# Mutating a nanobody against Vibrio NirD

The target was NirD, the putative small subunit of an NAD(P)H nitrite reductase from Vibrio.

Target sequence: MWKKVCDINQLAPYQGVGCVFDEQQVALFLVPGKEARVFAVGNWDPISKAYVMSRGIVGTQGDTVCVASPMYKQHFSLETGECLEEPEQCLKTWSVELKGQEVWLQSATNE

Starting nanobody (VHH): QVQLVESGGGLVQAGGSLRLSCTASGRTSSIVSIAWFRQAPGKEREFLATVAWNSGTTYYMDSVKGRFTISRDKGKNTVYLQMDSLKPEDTAVYYCTARLPNEGPKRYWGQGTQVTVSS

Predicted complex (target, then binder):
Amino acid sequence: MWKKVCDINQLAPYQGVGCVFDEQQVALFLVPGKEARVFAVGNWDPISKAYVMSRGIVGTQGDTVCVASPMYKQHFSLETGECLEEPEQCLKTWSVELKGQEVWLQSATNE
Amino acid sequence: QVQLVESGGGLVQAGGSLRLSCTASGRTSSIVSIAWFRQAPGKEREFLATVAWNSGTTYYMDSVKGRFTISRDKGKNTVYLQMDSLKPEDTAVYYCTARLPNEGPKRYWGQGTQVTVSS
Repeated sequence: MWKKVCDINQLAPYQGVGCVFDEQQVALFLVPGKEARVFAVGNWDPISKAYVMSRGIVGTQGDTVCVASPMYKQHFSLETGECLEEPEQCLKTWSVELKGQEVWLQSATNE
Repeated sequence: QVQLVESGGGLVQAGGSLRLSCTASGRTSSIVSIAWFRQAPGKEREFLATVAWNSGTTYYMDSVKGRFTISRDKGKNTVYLQMDSLKPEDTAVYYCTARLPNEGPKRYWGQGTQVTVSS
């Protein structure tokens, strides 16, 4: 089941925006490019055990677009949630669709 | 649920090549990533490489970068690990894993395929 969470104009390039989706804290990231992409990851950093990922710094490692945790600076792939330094650690991820200027996330429950 | 089946393992001489396949079935439309791990006898399981399912973007550990190549074929629900310039220390059971959205850190594991590199 898909639900609208915001309009894309509520996002600034590379800056995380926190929201609540299905009673979970989600960090949204707009990554500009030839086609702009929006990624949705959990705001919970499983390494520092804090809700901080929306304050992370976006960068790249090779071709991987990632966010660095503000606490311990581990890098998580924005696409997959996987931690590059500790691959057993990961962020939650949500499927994202852009419908015109609308940002939609897919719920895990009941379709 | 996603099921994963690895194939392509076997015996190869040092300097040789093998191509492993990992075929996914079940809820494959939602796959986030597929990754390869290996485990040598008496050692801890080691992450090797991952491919993002939608973009095809790859990431490799330094120990295999330049020798191993991960790729995916979405139409066949299959991920490949091309292993070149194999060394005896690459001898291990190789596992593919999948992650799905909204399941946290959970990984679905295949049964593994043995790769043995002789000197």

Residues are numbered sequentially along each chain, not by an antibody scheme. All complexes were modeled, so structures and binding outcomes alike are predictions rather than measurements.

The site consisted mostly of target loops, spanning Glu79 to Ser95 and flanked by Asp63, Thr64, Gln106 and Ala108. The nanobody approached it with all three binding loops, CDR1 to CDR3, and with framework Phe47. The starting sequence was the first working design, and each candidate was compared with the working design of its time.

## S33L/S55Y/T57Y

In CDR1, Ser33 lay against target Thr80 and hydrogen-bonded to Glu82. In CDR2, Ser55 bonded to target Glu79, and Thr57 touched Asp63 and Thr64. Enlarging all three made a far poorer predicted binder. No reliable pose emerged, perhaps because bulk had replaced small polar groups, though no single mutation could be blamed.

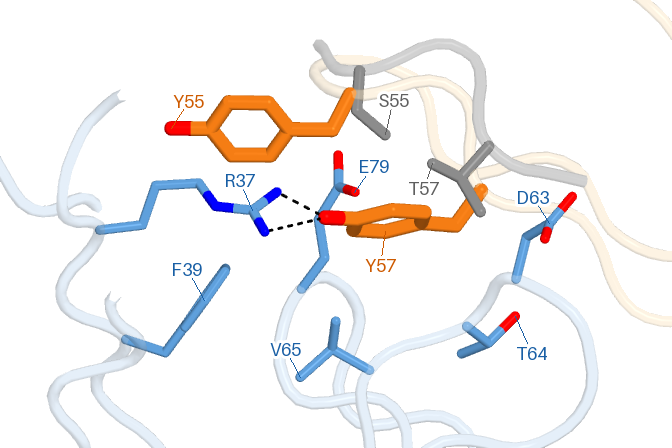
T57Y and S55Y near target Asp63, Thr64 and Glu79, with old side chains gray, new ones orange and target residues blue. These views use one predicted model apiece and draw its polar contacts as dashes; only those that persist from model to model count as bonds in the text.

## S29F

Ser29 of CDR1 had no consistent contact with the target. Computed binding stayed about level with phenylalanine. The ring found no partner either, so this mutation was not kept.

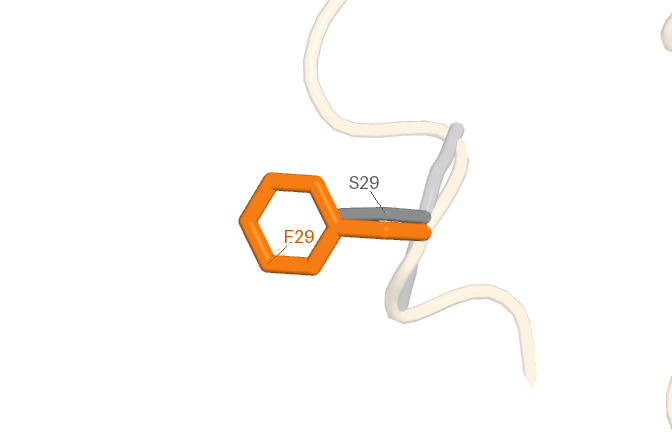
S29F, with no target residue close enough to draw.

## A52V/Y59K/P101R

Ala52 and Tyr59 of CDR2 rested on target Glu79 and Leu84, respectively, while CDR3 Pro101 grazed Thr93 and Ser95. The calculation strongly disfavored this candidate. It could not be placed with confidence, which left the cause unresolved.

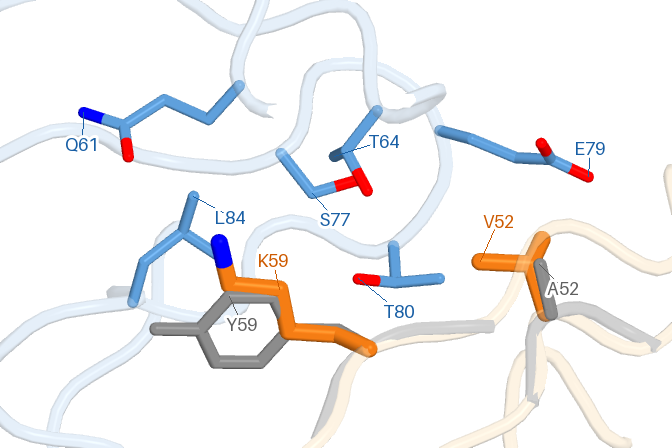
Y59K and A52V, laid onto the earlier pose, near target Glu79 and Leu84.

## N54R

CDR2 Asn54 only brushed target Glu79. With arginine there, predicted binding was essentially unchanged, as was the working design. The contact remained marginal: placing opposite charges nearby had not produced a salt bridge.

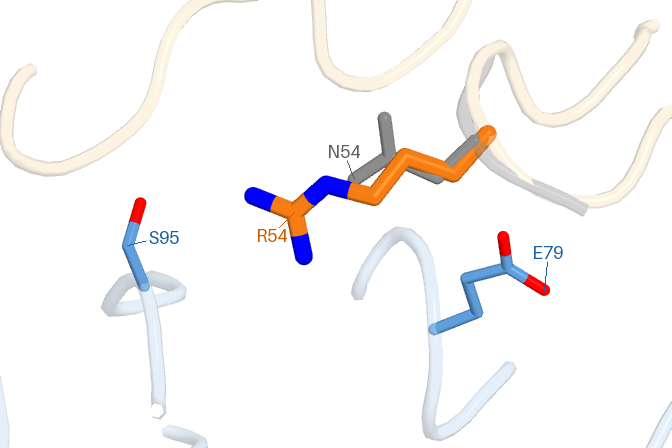
N54R with target Glu79 and Ser95.

## N54D/R99H/R107S

Besides the peripheral Asn54, this candidate replaced both CDR3 arginines that formed salt bridges with target Glu82. Arg99 also bonded to the target backbone at Thr80 and Leu91, and Arg107 at Pro87. Computed binding fell steeply. His99 retained the Thr80 bond and packing on Cys90, but Asp54 and Ser107 made no lasting contact. New salt bridges, from binder Lys106 to target Glu82 and binder Arg45 to target Glu88, apparently could not compensate.

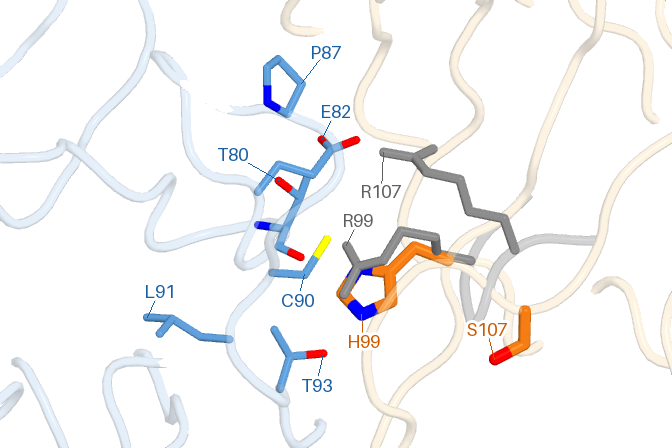
R99H and R107S near target Thr80, Glu82, Pro87 and Leu91.

## T50P/A52I/N54Q

All three sites were in CDR2, where Thr50 hydrogen-bonded to target Glu82, Ala52 packed against Glu79 and Asn54 skimmed it. The candidate was much less likely to bind, by the model, and had no dependable pose. Proline removes a hydroxyl and constrains the backbone, while isoleucine needs more room; either could have contributed.

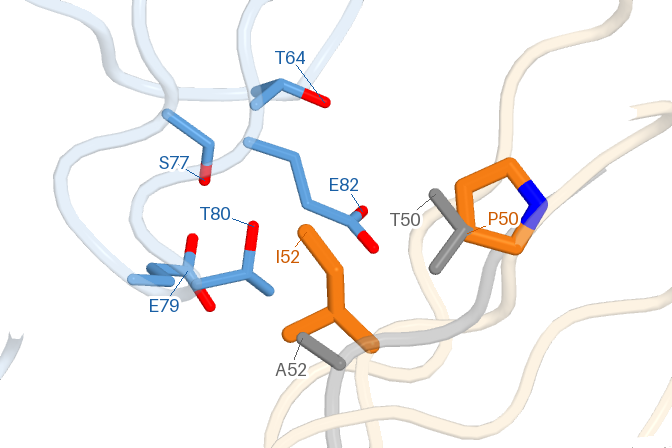
A52I and T50P near target Glu79, Thr80 and Glu82.

## S33N/Y59I/R99Y

Ser33 and Arg99 both engaged target Thr80 and Glu82, and Tyr59 covered Leu84. The resulting nanobody was predicted to bind far more weakly. Its placement was uncertain, but altering two partners of Glu82 at once was a plausible cause.

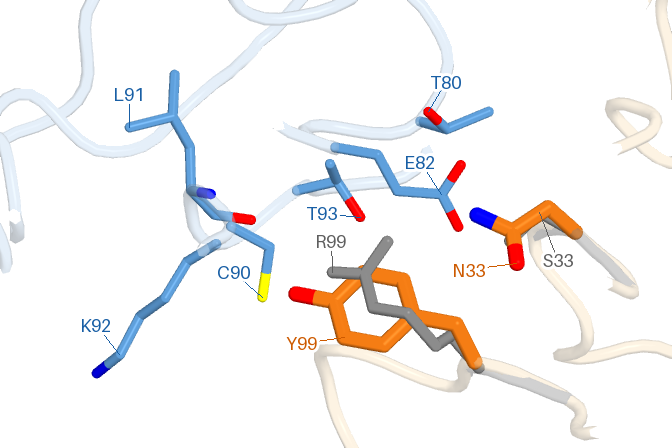
R99Y and S33N, laid onto the earlier pose, near target Thr80, Glu82 and Leu91.

## G104D

Gly104 of CDR3 made glancing contact with target Cys90 and Lys92. Aspartate gave a better predicted binder, which became the working design. Binder Pro105 now packed on target Cys90, while Arg99 lost its salt bridge to Glu82. Asp104 itself hardly reached Lys92, so the contacts did not clearly explain the gain; charge attraction or a less flexible loop may have helped.

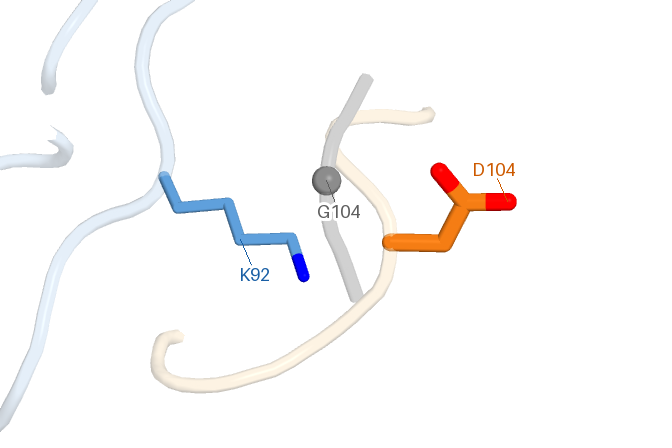
G104D beside target Lys92.

## R99K

Arg99 still bonded to the backbone of target Thr80 and Leu91 and lay against Glu82 and Cys90. Computed binding went down with lysine. Lys99 kept both backbone bonds and added one to target Thr93, but no longer packed on Glu82. That lost packing may have mattered in this background.

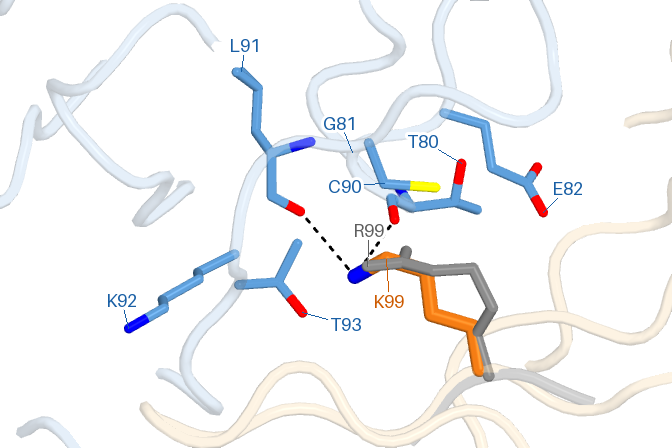
R99K among target Thr80, Glu82, Leu91 and Thr93.

## R99S

Here the same arginine, with its two bonds to the target backbone, gave way to a much shorter residue. The calculation heavily disfavored the change. Ser99 had no stable contact and the nanobody shifted, suggesting that this position needed length to reach the target's carbonyl oxygens.

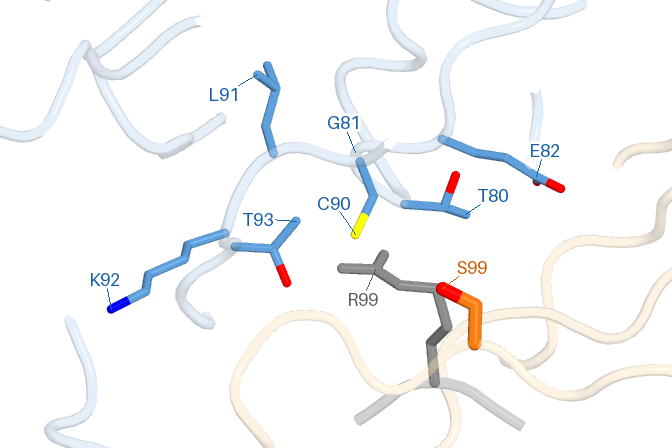
R99S near target Thr80, Cys90 and Leu91.

## N102D

CDR3 Asn102 paired backbone to backbone with target Thr93 and touched Ala108. The aspartate candidate was predicted to bind much more weakly, and residue 102 disengaged. Aspartate has nearly the same shape but is charged and lacks the amide hydrogen-bond donor, so the problem was probably chemistry rather than size.

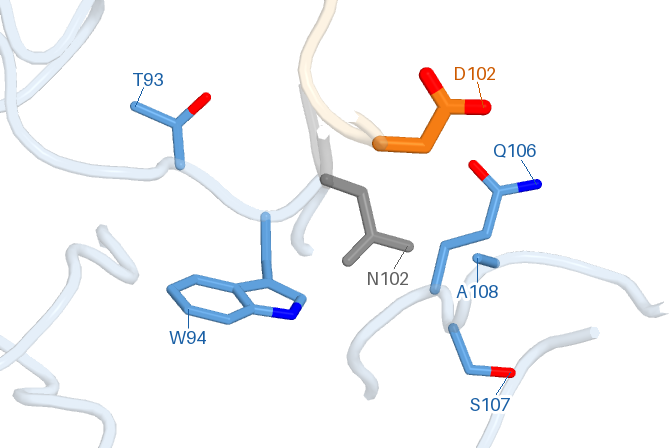
N102D near target Thr93, Trp94 and Ala108.

## V32N/R99K/P101V

CDR1 Val32 packed on target Thr80, Arg99 bonded to the backbone of Thr80 and Leu91, and Pro101 now lay against Trp94. This combination was predicted to bind more tightly and became the working design, retaining G104D.

Asn32 kept the packing and added hydrogen bonds to target Thr93 and the backbone of Glu79 and Thr80. Lys99 held both backbone bonds and also reached Thr93, whereas Val101 made little contact. Elsewhere, binder Asn102 bonded to target Ser95 and Gln106, and Asp104 formed a salt bridge with Lys92. Since R99K alone had been disfavored, its companions probably supplied the benefit or changed its setting, but neither was tested separately.

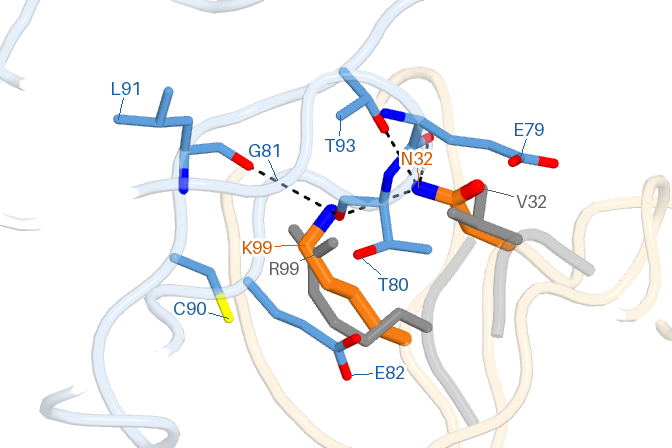
R99K and V32N near target Glu79, Thr80, Leu91 and Thr93.

## N32G/T57S/R107Y

Asn32 bonded to target Glu79, Thr80 and Thr93, Thr57 touched Asp63, and Arg107 paired with Glu82. Replacing them yielded a poorer predicted binder. Gly32 and Ser57 scarcely met the target. Tyr107 kept the backbone bond to target Pro87 and packed on Glu88 and Cys90, but this seemingly did not offset the lost hydrogen bonds and salt bridge.

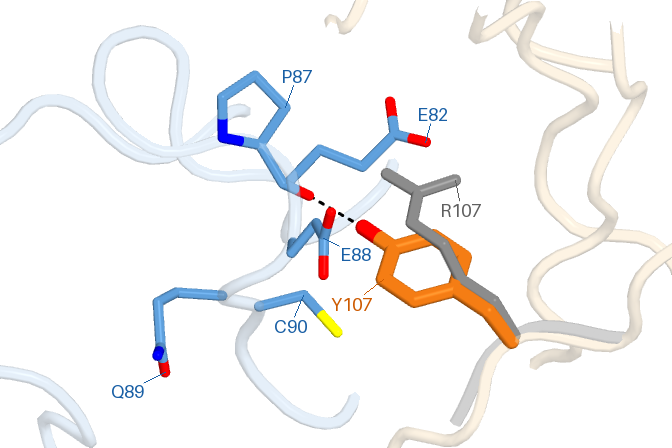
R107Y near target Glu82, Pro87, Glu88 and Cys90.

## S55Y/Y59V/N102Q

Ser55 bonded to target Glu79, Tyr59 rested on Leu84, and Asn102 bonded to Thr93, Ser95 and Gln106. The candidate was less likely to bind, by the model. Tyr55 traded its hydrogen bonds for packing on target Arg37, Phe39 and Glu79, and Val59 touched Thr64 instead of Leu84. Gln102 remained engaged but lost Ser95, while Ser33 lost target Glu82. The cost could not be assigned to one mutation.

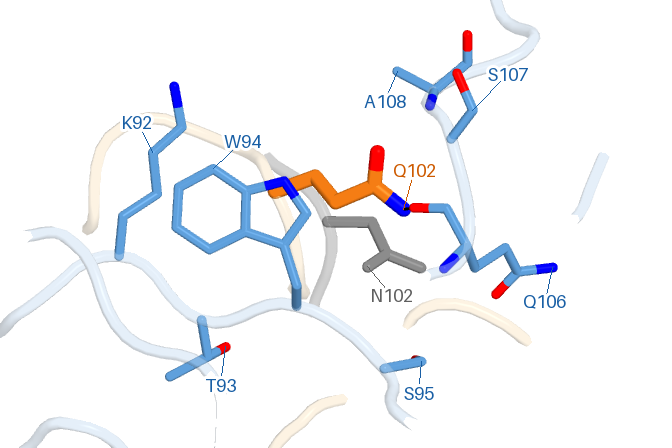
N102Q near target Thr93, Ser95 and Gln106.

## N102I

This candidate put a hydrophobic residue in place of Asn102, the partner of target Thr93, Ser95 and Gln106. Computed binding dropped sharply. Ile102 preserved the backbone pairing with Thr93 and touched Ala108, but the other hydrogen bonds vanished, as did the salt bridge from binder Asp104 to target Lys92. Packing seemed a poor substitute for the amide.

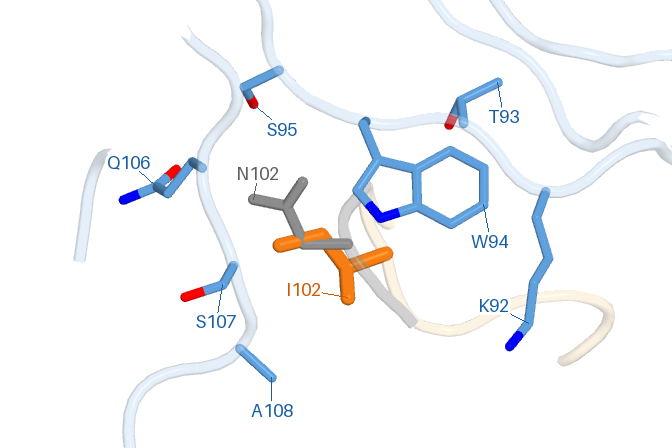
N102I near target Ser95, Gln106 and Ala108.

## N102V

Valine, smaller than isoleucine, was next to replace Asn102 beside target Ser95 and Gln106. It too made a far poorer predicted binder. Despite packing on target Trp94 and Ala108, the candidate lost the same hydrogen bonds and salt bridge, again pointing to the missing amide.

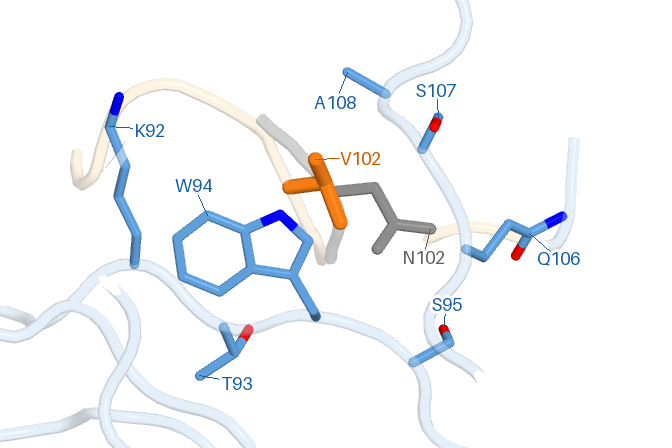
N102V near target Trp94, Ser95 and Ala108.

## T50R/T57L/N102V

Thr50 bonded to target Glu82, Thr57 touched Asp63, and Asn102 bonded to Thr93, Ser95 and Gln106. The calculation strongly disfavored this set. Arg50 gained a salt bridge to Glu82 and Leu57 stayed on Asp63, but Val102 again lacked the Ser95 and Gln106 bonds. N102V alone had caused a large predicted loss, so the other two effects remained unclear.

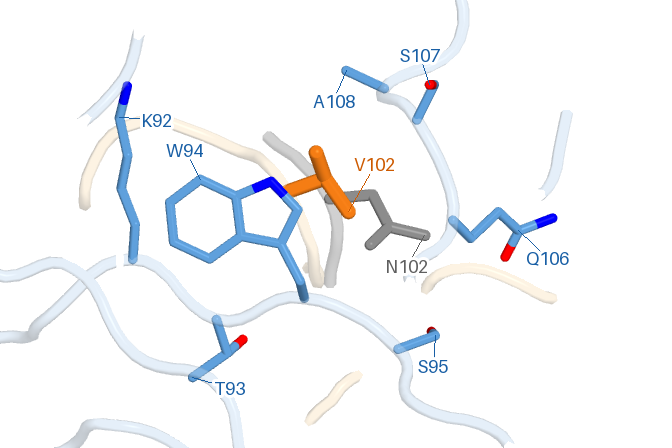
N102V in the triple mutant, near target Thr93, Trp94 and Ala108.

## D104E

Asp104 formed a salt bridge with target Lys92. Lengthening it left computed binding about where it was, and aspartate was retained. Glu104 made the same bridge, suggesting that either acid suited the flexible lysine.

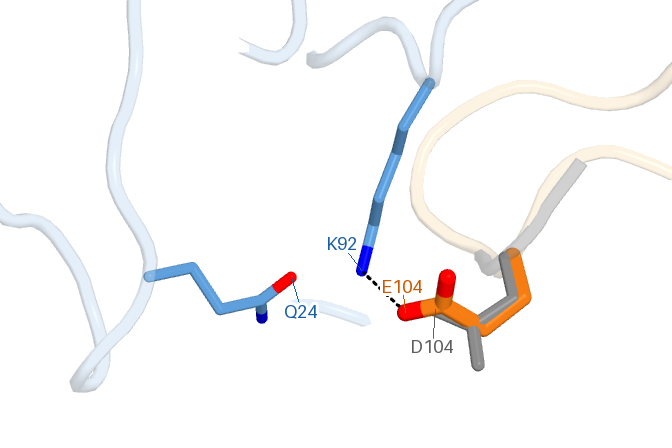
D104E with target Gln24 and Lys92.

## S33Y

Ser33 sat against target Thr80 and hydrogen-bonded to Glu82. With tyrosine, the nanobody was much less likely to bind, by the model. The ring packed on both residues but lost the hydrogen bond. Binder Asn32 also lost its bond to target Glu79, and Lys99 those to Thr80 and Thr93, so the bulk probably displaced its neighbors.

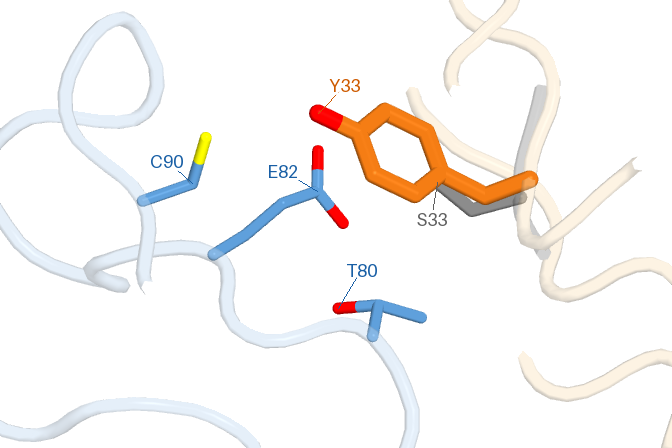
S33Y near target Thr80, Glu82 and Cys90.

## The final design and the target's preferences

The best design carried V32N/R99K/P101V/G104D. It was a far better predicted binder than the start, with a confidently modeled interface.

Final sequence: QVQLVESGGGLVQAGGSLRLSCTASGRTSSINSIAWFRQAPGKEREFLATVAWNSGTTYYMDSVKGRFTISRDKGKNTVYLQMDSLKPEDTAVYYCTAKLVNEDPKRYWGQGTQVTVSS

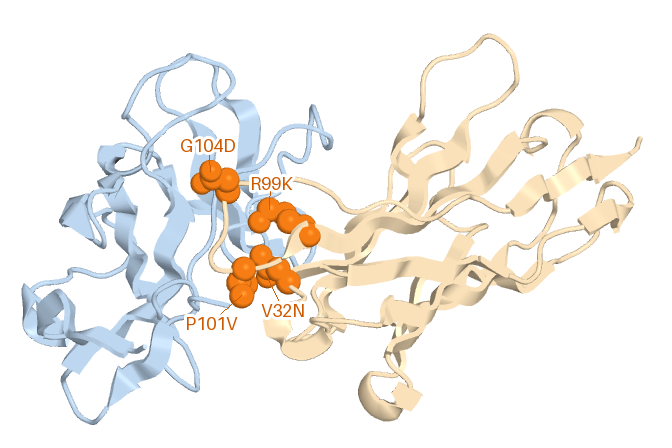
The final complex, with the target pale blue, the binder pale orange and the mutated side chains as orange spheres.

The predictions favored a largely polar interface. Around target Glu79, Thr80 and Glu82, the binder used an amide at 32, small hydroxyl residues at 33, 50 and 55, and arginine at 107, although of these only position 33 was tested alone. Binder position 99 suited a long, positive side chain that reached the backbone of target Thr80 and Leu91, with lysine favored only alongside V32N/P101V. Asparagine was preferred at binder 102, facing target Ser95 and Gln106, and either acid served at 104, opposite Lys92. Binder Phe37, Phe47, Tyr59 and Pro105 supplied the surrounding packing.

The calculations argued against a bulky residue at binder 33, a short one at 99, and an acidic or aliphatic one at 102. The mutations tried alone at the peripheral positions 29 and 54 offered no predicted gain.